The starting design is a 66-residue helical minibinder that sits against several strands and adjoining loops of its target, a regulatory protein from Streptomycetaceae. All structures and outcomes here are computed, not measured, with each effect judged by comparing predicted interfaces.

Target sequence: MRSIPVDTSAAMLMCATEPQVKLKDLKTGEVSTDRDTGATLYTVGIVFIANGAADVVKVTVPEPGLPNGLTAGSPLVLTGLVALPWENNMGGQMRHGVAFRASAVALKAA

Starting binder sequence: SEEEERKLARMAEEVIREEGLSEEQARKLRKAGARVMSRGEGLTEEKSDRYARKFLYMLAEYLKAA

This is the structural model for those sequences.
């Protein structure tokens, strides 16, 4: 299993940082695109409020999944949130982490 | 920064009073507020008073519903 669905039904979510284009190569400025659709990928900083705590997580969202008017402080909901564990071997050292991706972000009515 | 932390603390106390939070809820709100600022230090440069206030009210709403 390469993606893990994340349940947000008991969470409250808010935009922490506005969408920024996700770069594949910082030196060339090459943008990241969805492998299947070719859509430009963005990173959105999102506050997760759940289990009596809060944290900020970066979530990758393709351009068609972004709403108009998304700004820091906007309450929101996520569609299709998944966790994507990764690992690689760089210079003889194993590295690992978890990336997050959502199909869409929608503004939640005030 | 130290000034931003004090400003957040003042906002938190205002929200606690306005929303009528219990002492238990207030303690959770203060802890989570400090944690988000601490964990989001890479995001503090884009932080604004509006963002912080919206976060605190949303957290208060969550705590009151829990």
């Amino acid at each position: 299993m390469r993606s893990i669905p994340v349940d947000t039904s008991a969470a409250m979510l808010m935009c922490a940082t506005e969408p920024q284009v996700k770069l594949k190569d910082l030196k060339t400025g090459e943008v990241s695109t969805d492998r299947d659709t070719g859509a430009t990928l963005y990173t959105v900083g999102i506050v997760f409020i759940a289990n009596g705590a809060a944290d900020v997580v970066k979530v990758t969202v393709p351009e068609p999944g972004l709403p108009n008017g998304l700004t820091a402080g906007s309450p929101l909901v996520l569609t299709g949130l998944v966790a994507l564990p990764w690992e690689n071997n760089m210079g003889g050292q194993m590295r690992h982490g978890v990336a997050f991706r959502a199909s869409a972000v929608a503004l939640k009515a005030a | 920064s130290e000034e931003e932390e004090r400003k957040l603390a003042r906002m938190a106390e205002e929200v606690i009073r306005e929303e009528g939070l219990s002492e238990e809820q207030a303690r959770k709100l203060r802890k989570a507020g400090a944690r988000v600022m601490s964990r989001g230090e890479g995001l503090t440069e884009e932080k604004s008073d509006r963002y912080a206030r919206k976060f605190l009210y949303m957290l208060a709403e969550y705590l009151k519903a829990a």

The binder's third helix supplies most of the contact. Its Tyr51, Phe55, Met58, Leu59 and Tyr62 cover a largely nonpolar target surface that includes Met12, Met14, Val47 and Ile49, while its Lys54 and Glu61 rest against target Gly73 and Met12, respectively. From the second helix, Val36 meets target Ala54 and Val56, and Arg39 forms a salt bridge with target Asp55.

The first mutant has tyrosine in place of Glu46 and performs about as well in silico as the starting design, which remains the current lead. Neither side chain keeps steady contact with the target. Binder Met58 loses its contact with target Pro75, at no evident cost.

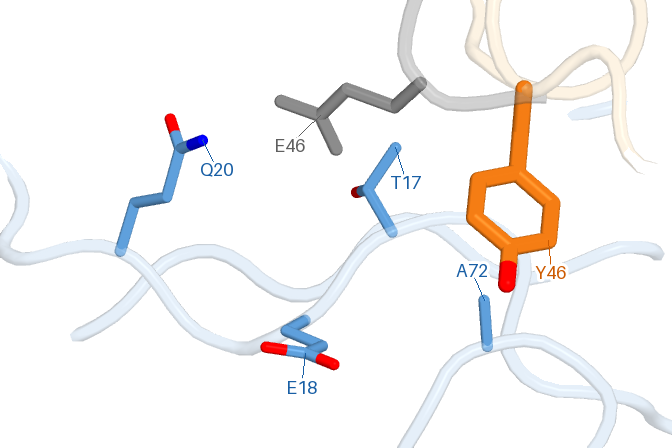
Tyrosine in place of Glu46, with target Thr17, Glu18, Gln20 and Ala72; the old side chain is gray, the new one orange and target residues blue. Here and below, any dashes link polar atoms that lie close in one sampled model; the text goes by what most predictions agree on, which may be fewer bonds.

Alanine in place of Arg35, proline in place of Leu59 and glutamine in place of Glu61 are together expected to reduce affinity. The original residues graze target Ala54, lie against Ile49 and meet Met12, respectively, but the mutant cannot be placed on the target with confidence. Proline lacks the backbone hydrogen a helix needs and may distort the third helix, although its effect is not isolated.

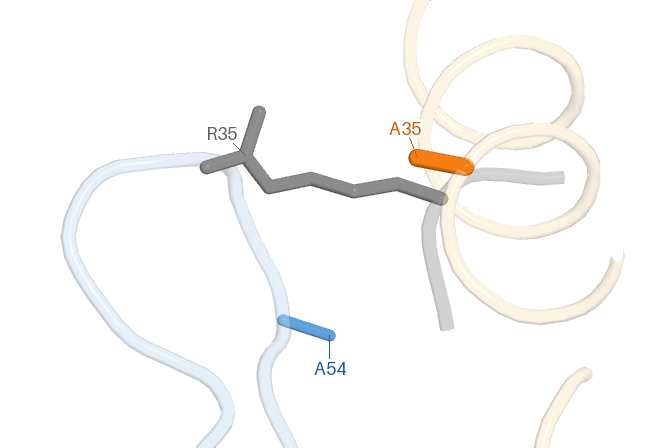
Alanine in place of Arg35, overlaid on the earlier pose with target Ala54.

A mutant with tyrosine in place of Leu59, arginine in place of Glu61 and valine in place of Tyr62 underperforms in silico. In the current lead, Tyr62 spans target Met12, Ile49, Ala50 and Gly52 and hydrogen-bonds to the target backbone at Asn51 and Gly52. Valine has neither that reach nor a hydroxyl, which may matter, but there is no reliable model of the complex and any of the three replacements could contribute.

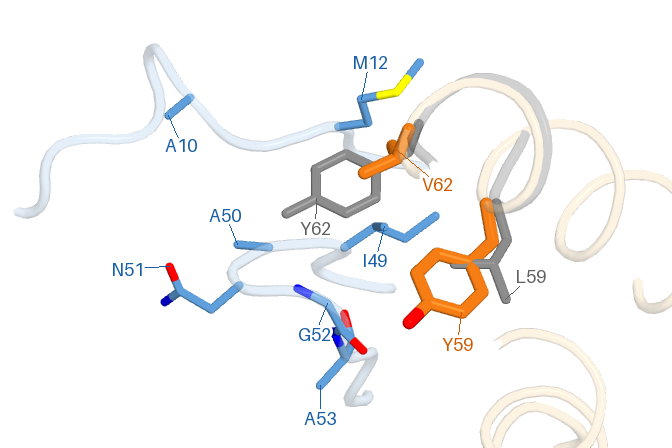
Valine in place of Tyr62 and tyrosine in place of Leu59, overlaid on the earlier pose with target Met12, Ile49, Asn51 and Gly52.

With arginine in place of Val36, predicted affinity falls. Valine fits against the small nonpolar side chains of target Ala54 and Val56, whereas the mutant finds no well-defined position. A long, charged side chain probably suits this close hydrophobic contact poorly.

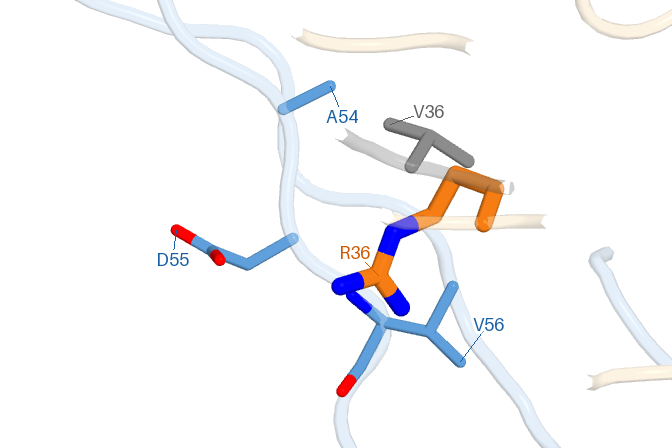
Arginine in place of Val36, with target Ala54, Asp55 and Val56.

Combining lysine in place of Ala32, lysine in place of Glu46 and leucine in place of Tyr62 gives a mutant that underperforms in silico. Its placement is uncertain, so only the old contacts offer clues. Binder Ala32 just reaches target Ala54, where lysine might be crowded, and leucine cannot reproduce the side-chain hydrogen bonding of Tyr62. Neither explanation is tested separately.

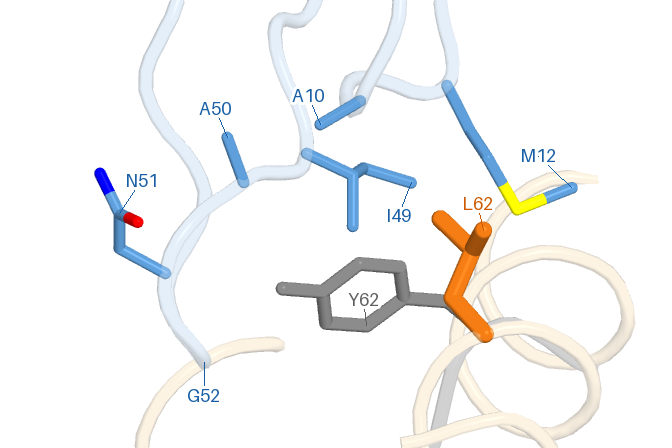
Leucine in place of Tyr62, overlaid on the earlier pose with target Met12, Ile49, Asn51 and Gly52.

Asparagine in place of Arg39 leaves expected affinity essentially unchanged, and the starting design stays the current lead. The salt bridge to target Asp55 gives way to a faint contact with target Val56. That charge pair apparently adds little here, as is common for salt bridges that compete with water.

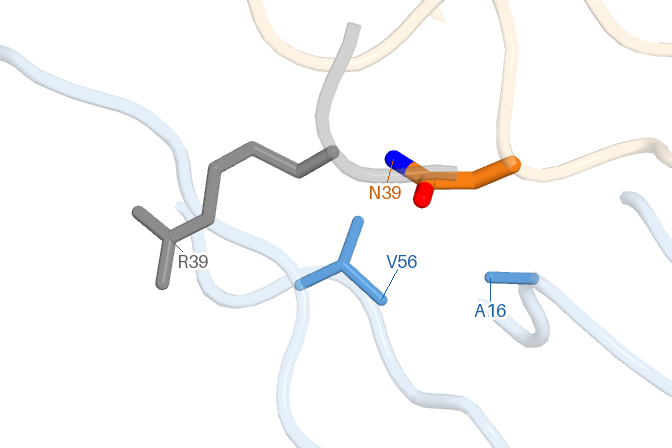
Asparagine in place of Arg39, with target Ala16 and Val56 and the old binder overlaid on the new pose.

The mutant carrying glutamate in place of Arg27 matches the current lead in silico and is not carried forward. This second-helix position has no lasting target contact with either residue, which probably explains why reversing its charge is tolerated.

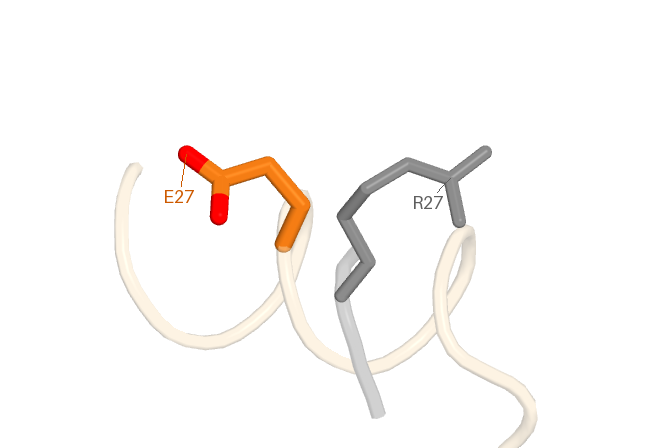
Glutamate in place of Arg27, with no target residue near enough to be drawn.

Valine in place of Gly40 is expected to enhance affinity greatly, and this mutant becomes the current lead. The glycine, in the loop after the second helix, makes no steady contact, while valine lightly brushes target Ala16 and Val56. Elsewhere, binder Ala32 settles against target Ala54, and binder Tyr51 gains packing against target Cys15 and a hydrogen bond to its backbone, although binder Tyr62 stops packing against target Gly52. The valine's own contacts seem too slight for so large an effect. It may also stiffen the loop and help seat the neighboring helices.

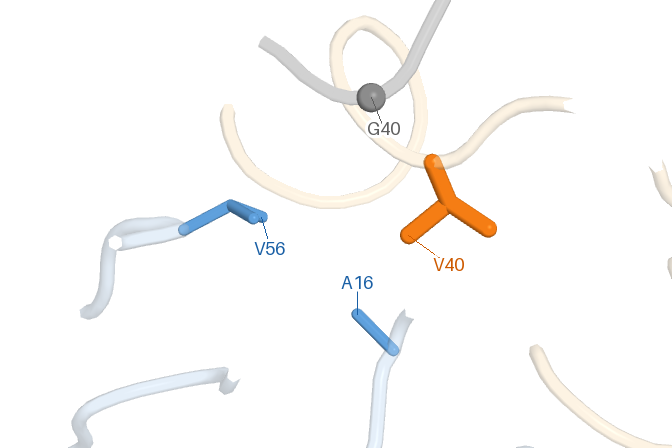
Valine in place of Gly40, with target Ala16 and Val56 and the old binder overlaid on the new pose.

On this Val40 background, asparagine in place of Lys54 underperforms by a wide margin in silico. In the current lead, the lysine lies along target Met14 and Gly73 and hydrogen-bonds to the backbone of the latter. The shorter asparagine only skims both, and binder Ala32 loses its packing against target Ala54. In this setting, asparagine seems unable to keep the same hold on the target loop.

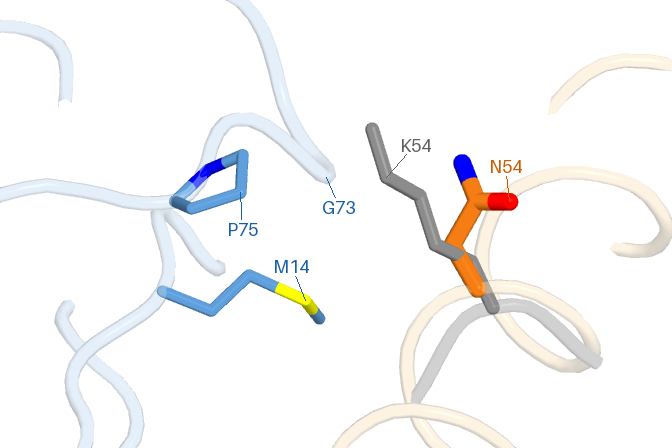
Asparagine in place of Lys54, with target Met14, Gly73 and Pro75.

Glutamine in place of Lys47, asparagine in place of Lys54 and phenylalanine in place of Leu63 are jointly expected to reduce affinity. Binder position 47 has no steady contact before or after. Here Asn54 does hydrogen-bond to the backbone of target Gly73, and Phe63 reaches target Gly52, which leucine did not. Among other shifts, binder Leu43 gains target Ala72, while binder Tyr51 loses its hydrogen bond to target Cys15. The setback is smaller than with Asn54 alone, suggesting partial compensation by the accompanying replacements.

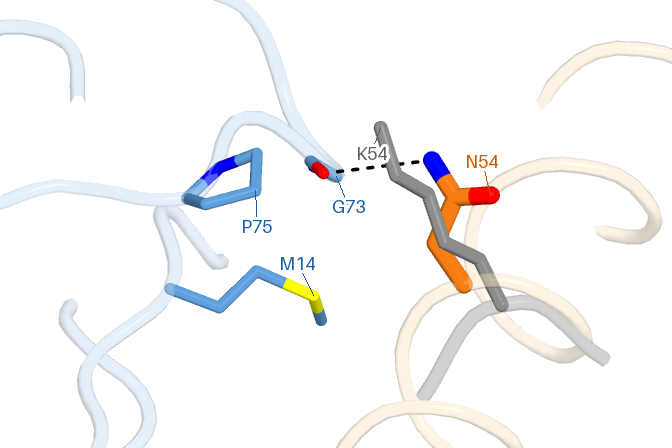
Asparagine in place of Lys54 in the triple mutant, with target Met14, Gly73 and Pro75.

A mutant with asparagine in place of Val36, valine in place of Leu43 and tyrosine in place of Met58 underperforms severely in silico. In the current lead, Val36 nestles among target Val47, Ala54, Asp55 and Val56, Leu43 grazes target Ala72, and Met58 lies across target Met12, Met14 and Ile49. No dependable arrangement emerges for the mutant. A polar amide at the first site or a rigid ring at the last could each spoil a nonpolar fit.

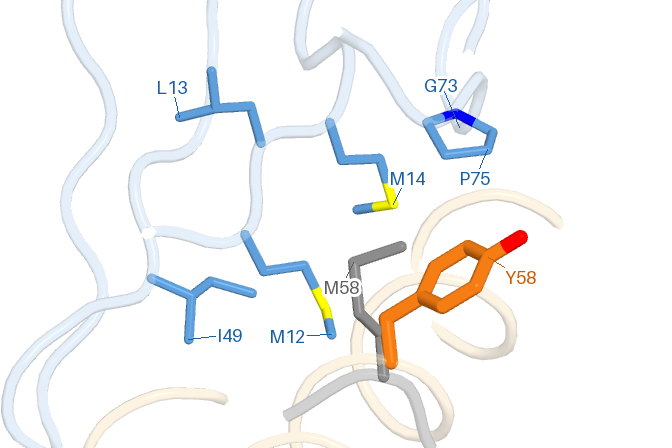
Tyrosine in place of Met58, with target Met12, Met14, Ile49 and Pro75.

With serine in place of Lys28 and tryptophan in place of both Tyr51 and Phe55, expected affinity drops sharply. Binder Lys28 has only a marginal contact with target Gly52, but the two original aromatic residues cover the middle of the site, including target Met14, Ala16, Val47 and Ile49. Two larger rings may overfill this space, though the modelled complex is too uncertain to show it.

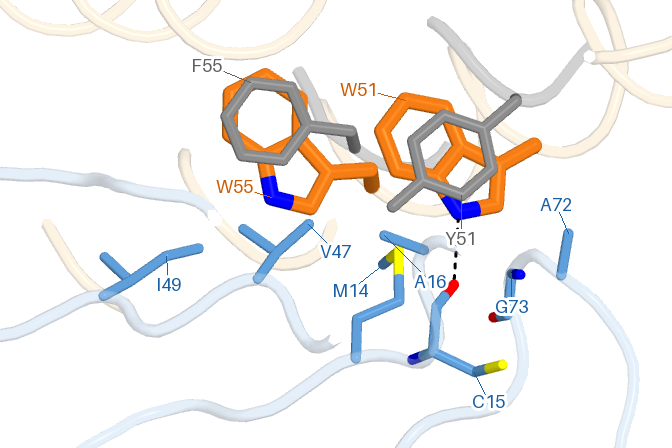
Tryptophan in place of both Tyr51 and Phe55, with target Met14, Ala16, Val47 and Ile49.

Tryptophan in place of Lys54 is expected to reduce affinity greatly. Whereas lysine engages target Met14 and Gly73, this mutant cannot be positioned reliably. The bulky indole probably fits poorly where a slender side chain reaches the target backbone.

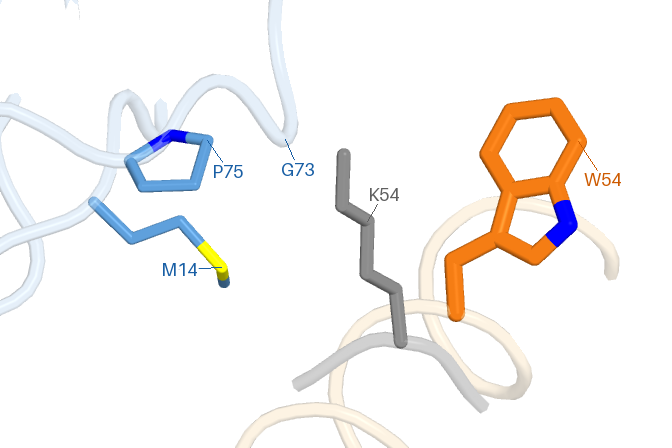
Tryptophan in place of Lys54, with target Met14, Gly73 and Pro75.

The mutant with isoleucine in place of Tyr51 strongly underperforms in silico. Tyrosine contacts target Met14, Cys15, Ala16, Ala72 and Gly73 and hydrogen-bonds to the Cys15 backbone, but isoleucine retains only Ala72. Binder Ala32 also loses its packing, and a new salt bridge from binder Lys47 to target Glu18 does not make up the difference. Isoleucine, which branches close to the backbone, may be the wrong shape to reach the target strand.

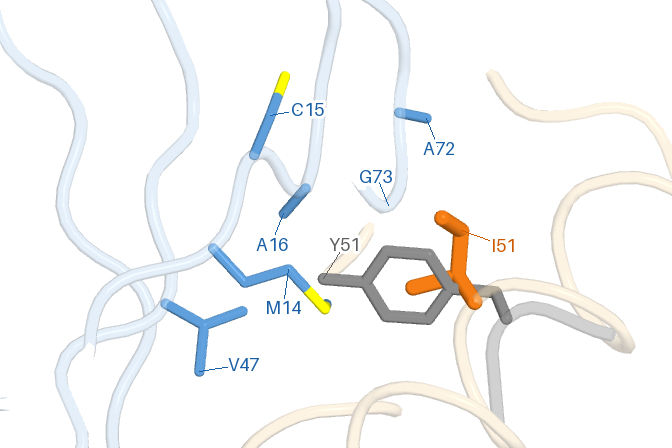
Isoleucine in place of Tyr51, with target Met14, Cys15, Ala16 and Ala72.

A mutant with leucine in place of Tyr51, asparagine in place of Lys54 and phenylalanine in place of Leu63 outperforms by a wide margin in silico. It becomes the current lead, keeping all three alongside Val40. Leu51 gives up the tyrosine's hydrogen bond but, unlike isoleucine, stays against target Met14 and Ala16. Asn54 now reproduces the lysine's contacts with target Met14 and Gly73, hydrogen bond included, and Phe63 adds target Gly52.

Binder Val40 and Leu43 also close onto target Val56 and Ala72, respectively, and binder Lys47 pairs with target Glu18, while binder Ala32, Arg35 and Phe55 each lose some packing. Since Asn54 and Phe63 also occur in an unfavorable mutant, the gain appears to depend on the combination. One possibility is that the smaller leucine lets the helix settle where the short asparagine can reach, but no single replacement can be credited.

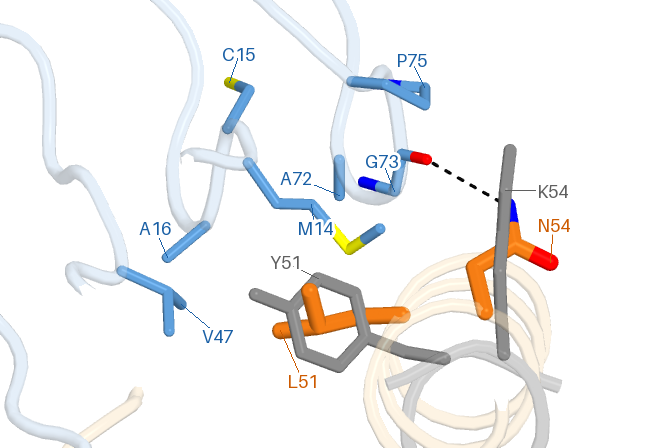
Leucine in place of Tyr51 and asparagine in place of Lys54, with target Met14, Ala16, Ala72 and Gly73.

Serine in place of Thr44, with glutamate in place of both Lys47 and Arg50, is expected to reduce affinity. Neither residue at binder position 44 holds a target contact. The salt bridge from Lys47 to target Glu18 becomes a close approach of two negative charges, and Glu50 loses the hydrogen bonds that arginine makes to target Thr71 and the backbone of target Ala72. Either change plausibly contributes.

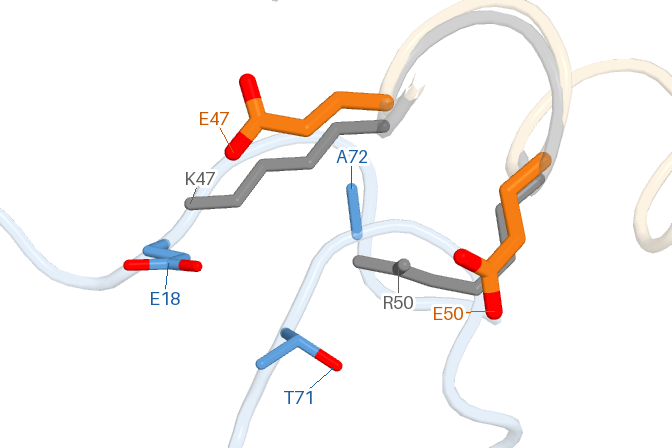
Glutamate in place of both Lys47 and Arg50, with target Glu18, Thr71 and Ala72.

With tryptophan in place of Arg50, glutamate in place of Asn54 and proline in place of Leu59, the binder underperforms heavily in silico. The original residues engage the target loop from Thr71 to Gly73, as well as target Met14 and Ile49, and no trustworthy complex is predicted without them. A charged glutamate cannot donate a hydrogen bond to a backbone carbonyl, and proline may kink the helix, but these effects cannot be separated from that of the tryptophan.

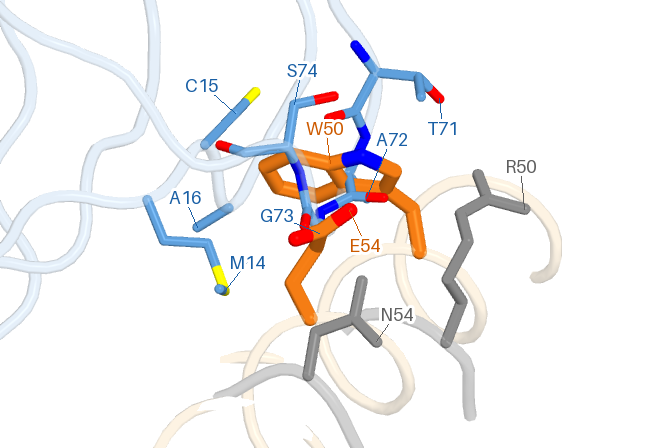
Tryptophan in place of Arg50 and glutamate in place of Asn54, overlaid on the earlier pose with target Met14, Thr71, Ala72 and Gly73.

The best design of the series carries valine in place of Gly40, leucine in place of Tyr51, asparagine in place of Lys54 and phenylalanine in place of Leu63. It far outperforms the starting design in silico, and its interface is predicted with confidence.

Final binder sequence: SEEEERKLARMAEEVIREEGLSEEQARKLRKAGARVMSRVEGLTEEKSDRLARNFLYMLAEYFKAA

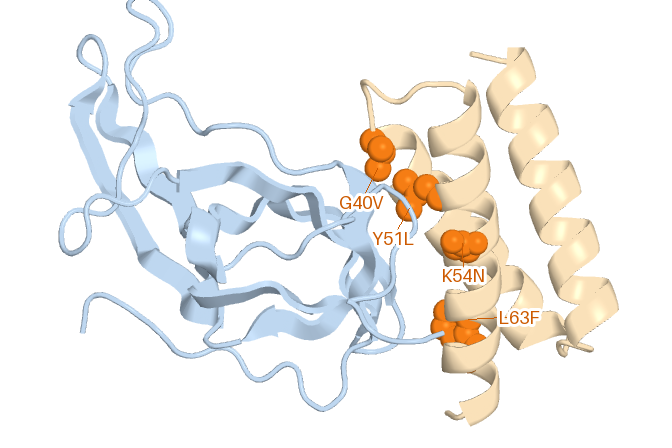
The whole final complex, with the target pale blue, the binder pale orange and side chains that differ from the start as orange spheres.

The predictions favor a binder that covers target Met12, Met14, Ala16, Val47 and Ile49 with a closely fitted hydrophobic helix face, here Leu51, Phe55, Met58, Leu59 and Tyr62. Aromatic residues at binder positions 62 and 63 meet the target loop around Gly52, with the tyrosine adding backbone hydrogen bonds, although neither is tested alone. Compact nonpolar residues suit binder positions 36 and 40 beside target Val56, and Val40 is the only gain traced to a single replacement. Along the edge, the favored design offers a positive charge at position 47 to target Glu18 and hydrogen-bond donors at positions 50 and 54 to the target loop from Thr71 to Gly73. Position 54 is best chosen with its neighbors, since lysine is preferred alongside Tyr51, while asparagine fares well with Leu51 and Phe63.

As single replacements in the binder, the predictions disfavor arginine at 36, isoleucine at 51 and tryptophan at 54. Combined mutants argue, less directly, against proline in the third helix, larger rings at 51, 55 and 58, smaller aliphatic residues at 62, and negative charges at 47 and 50.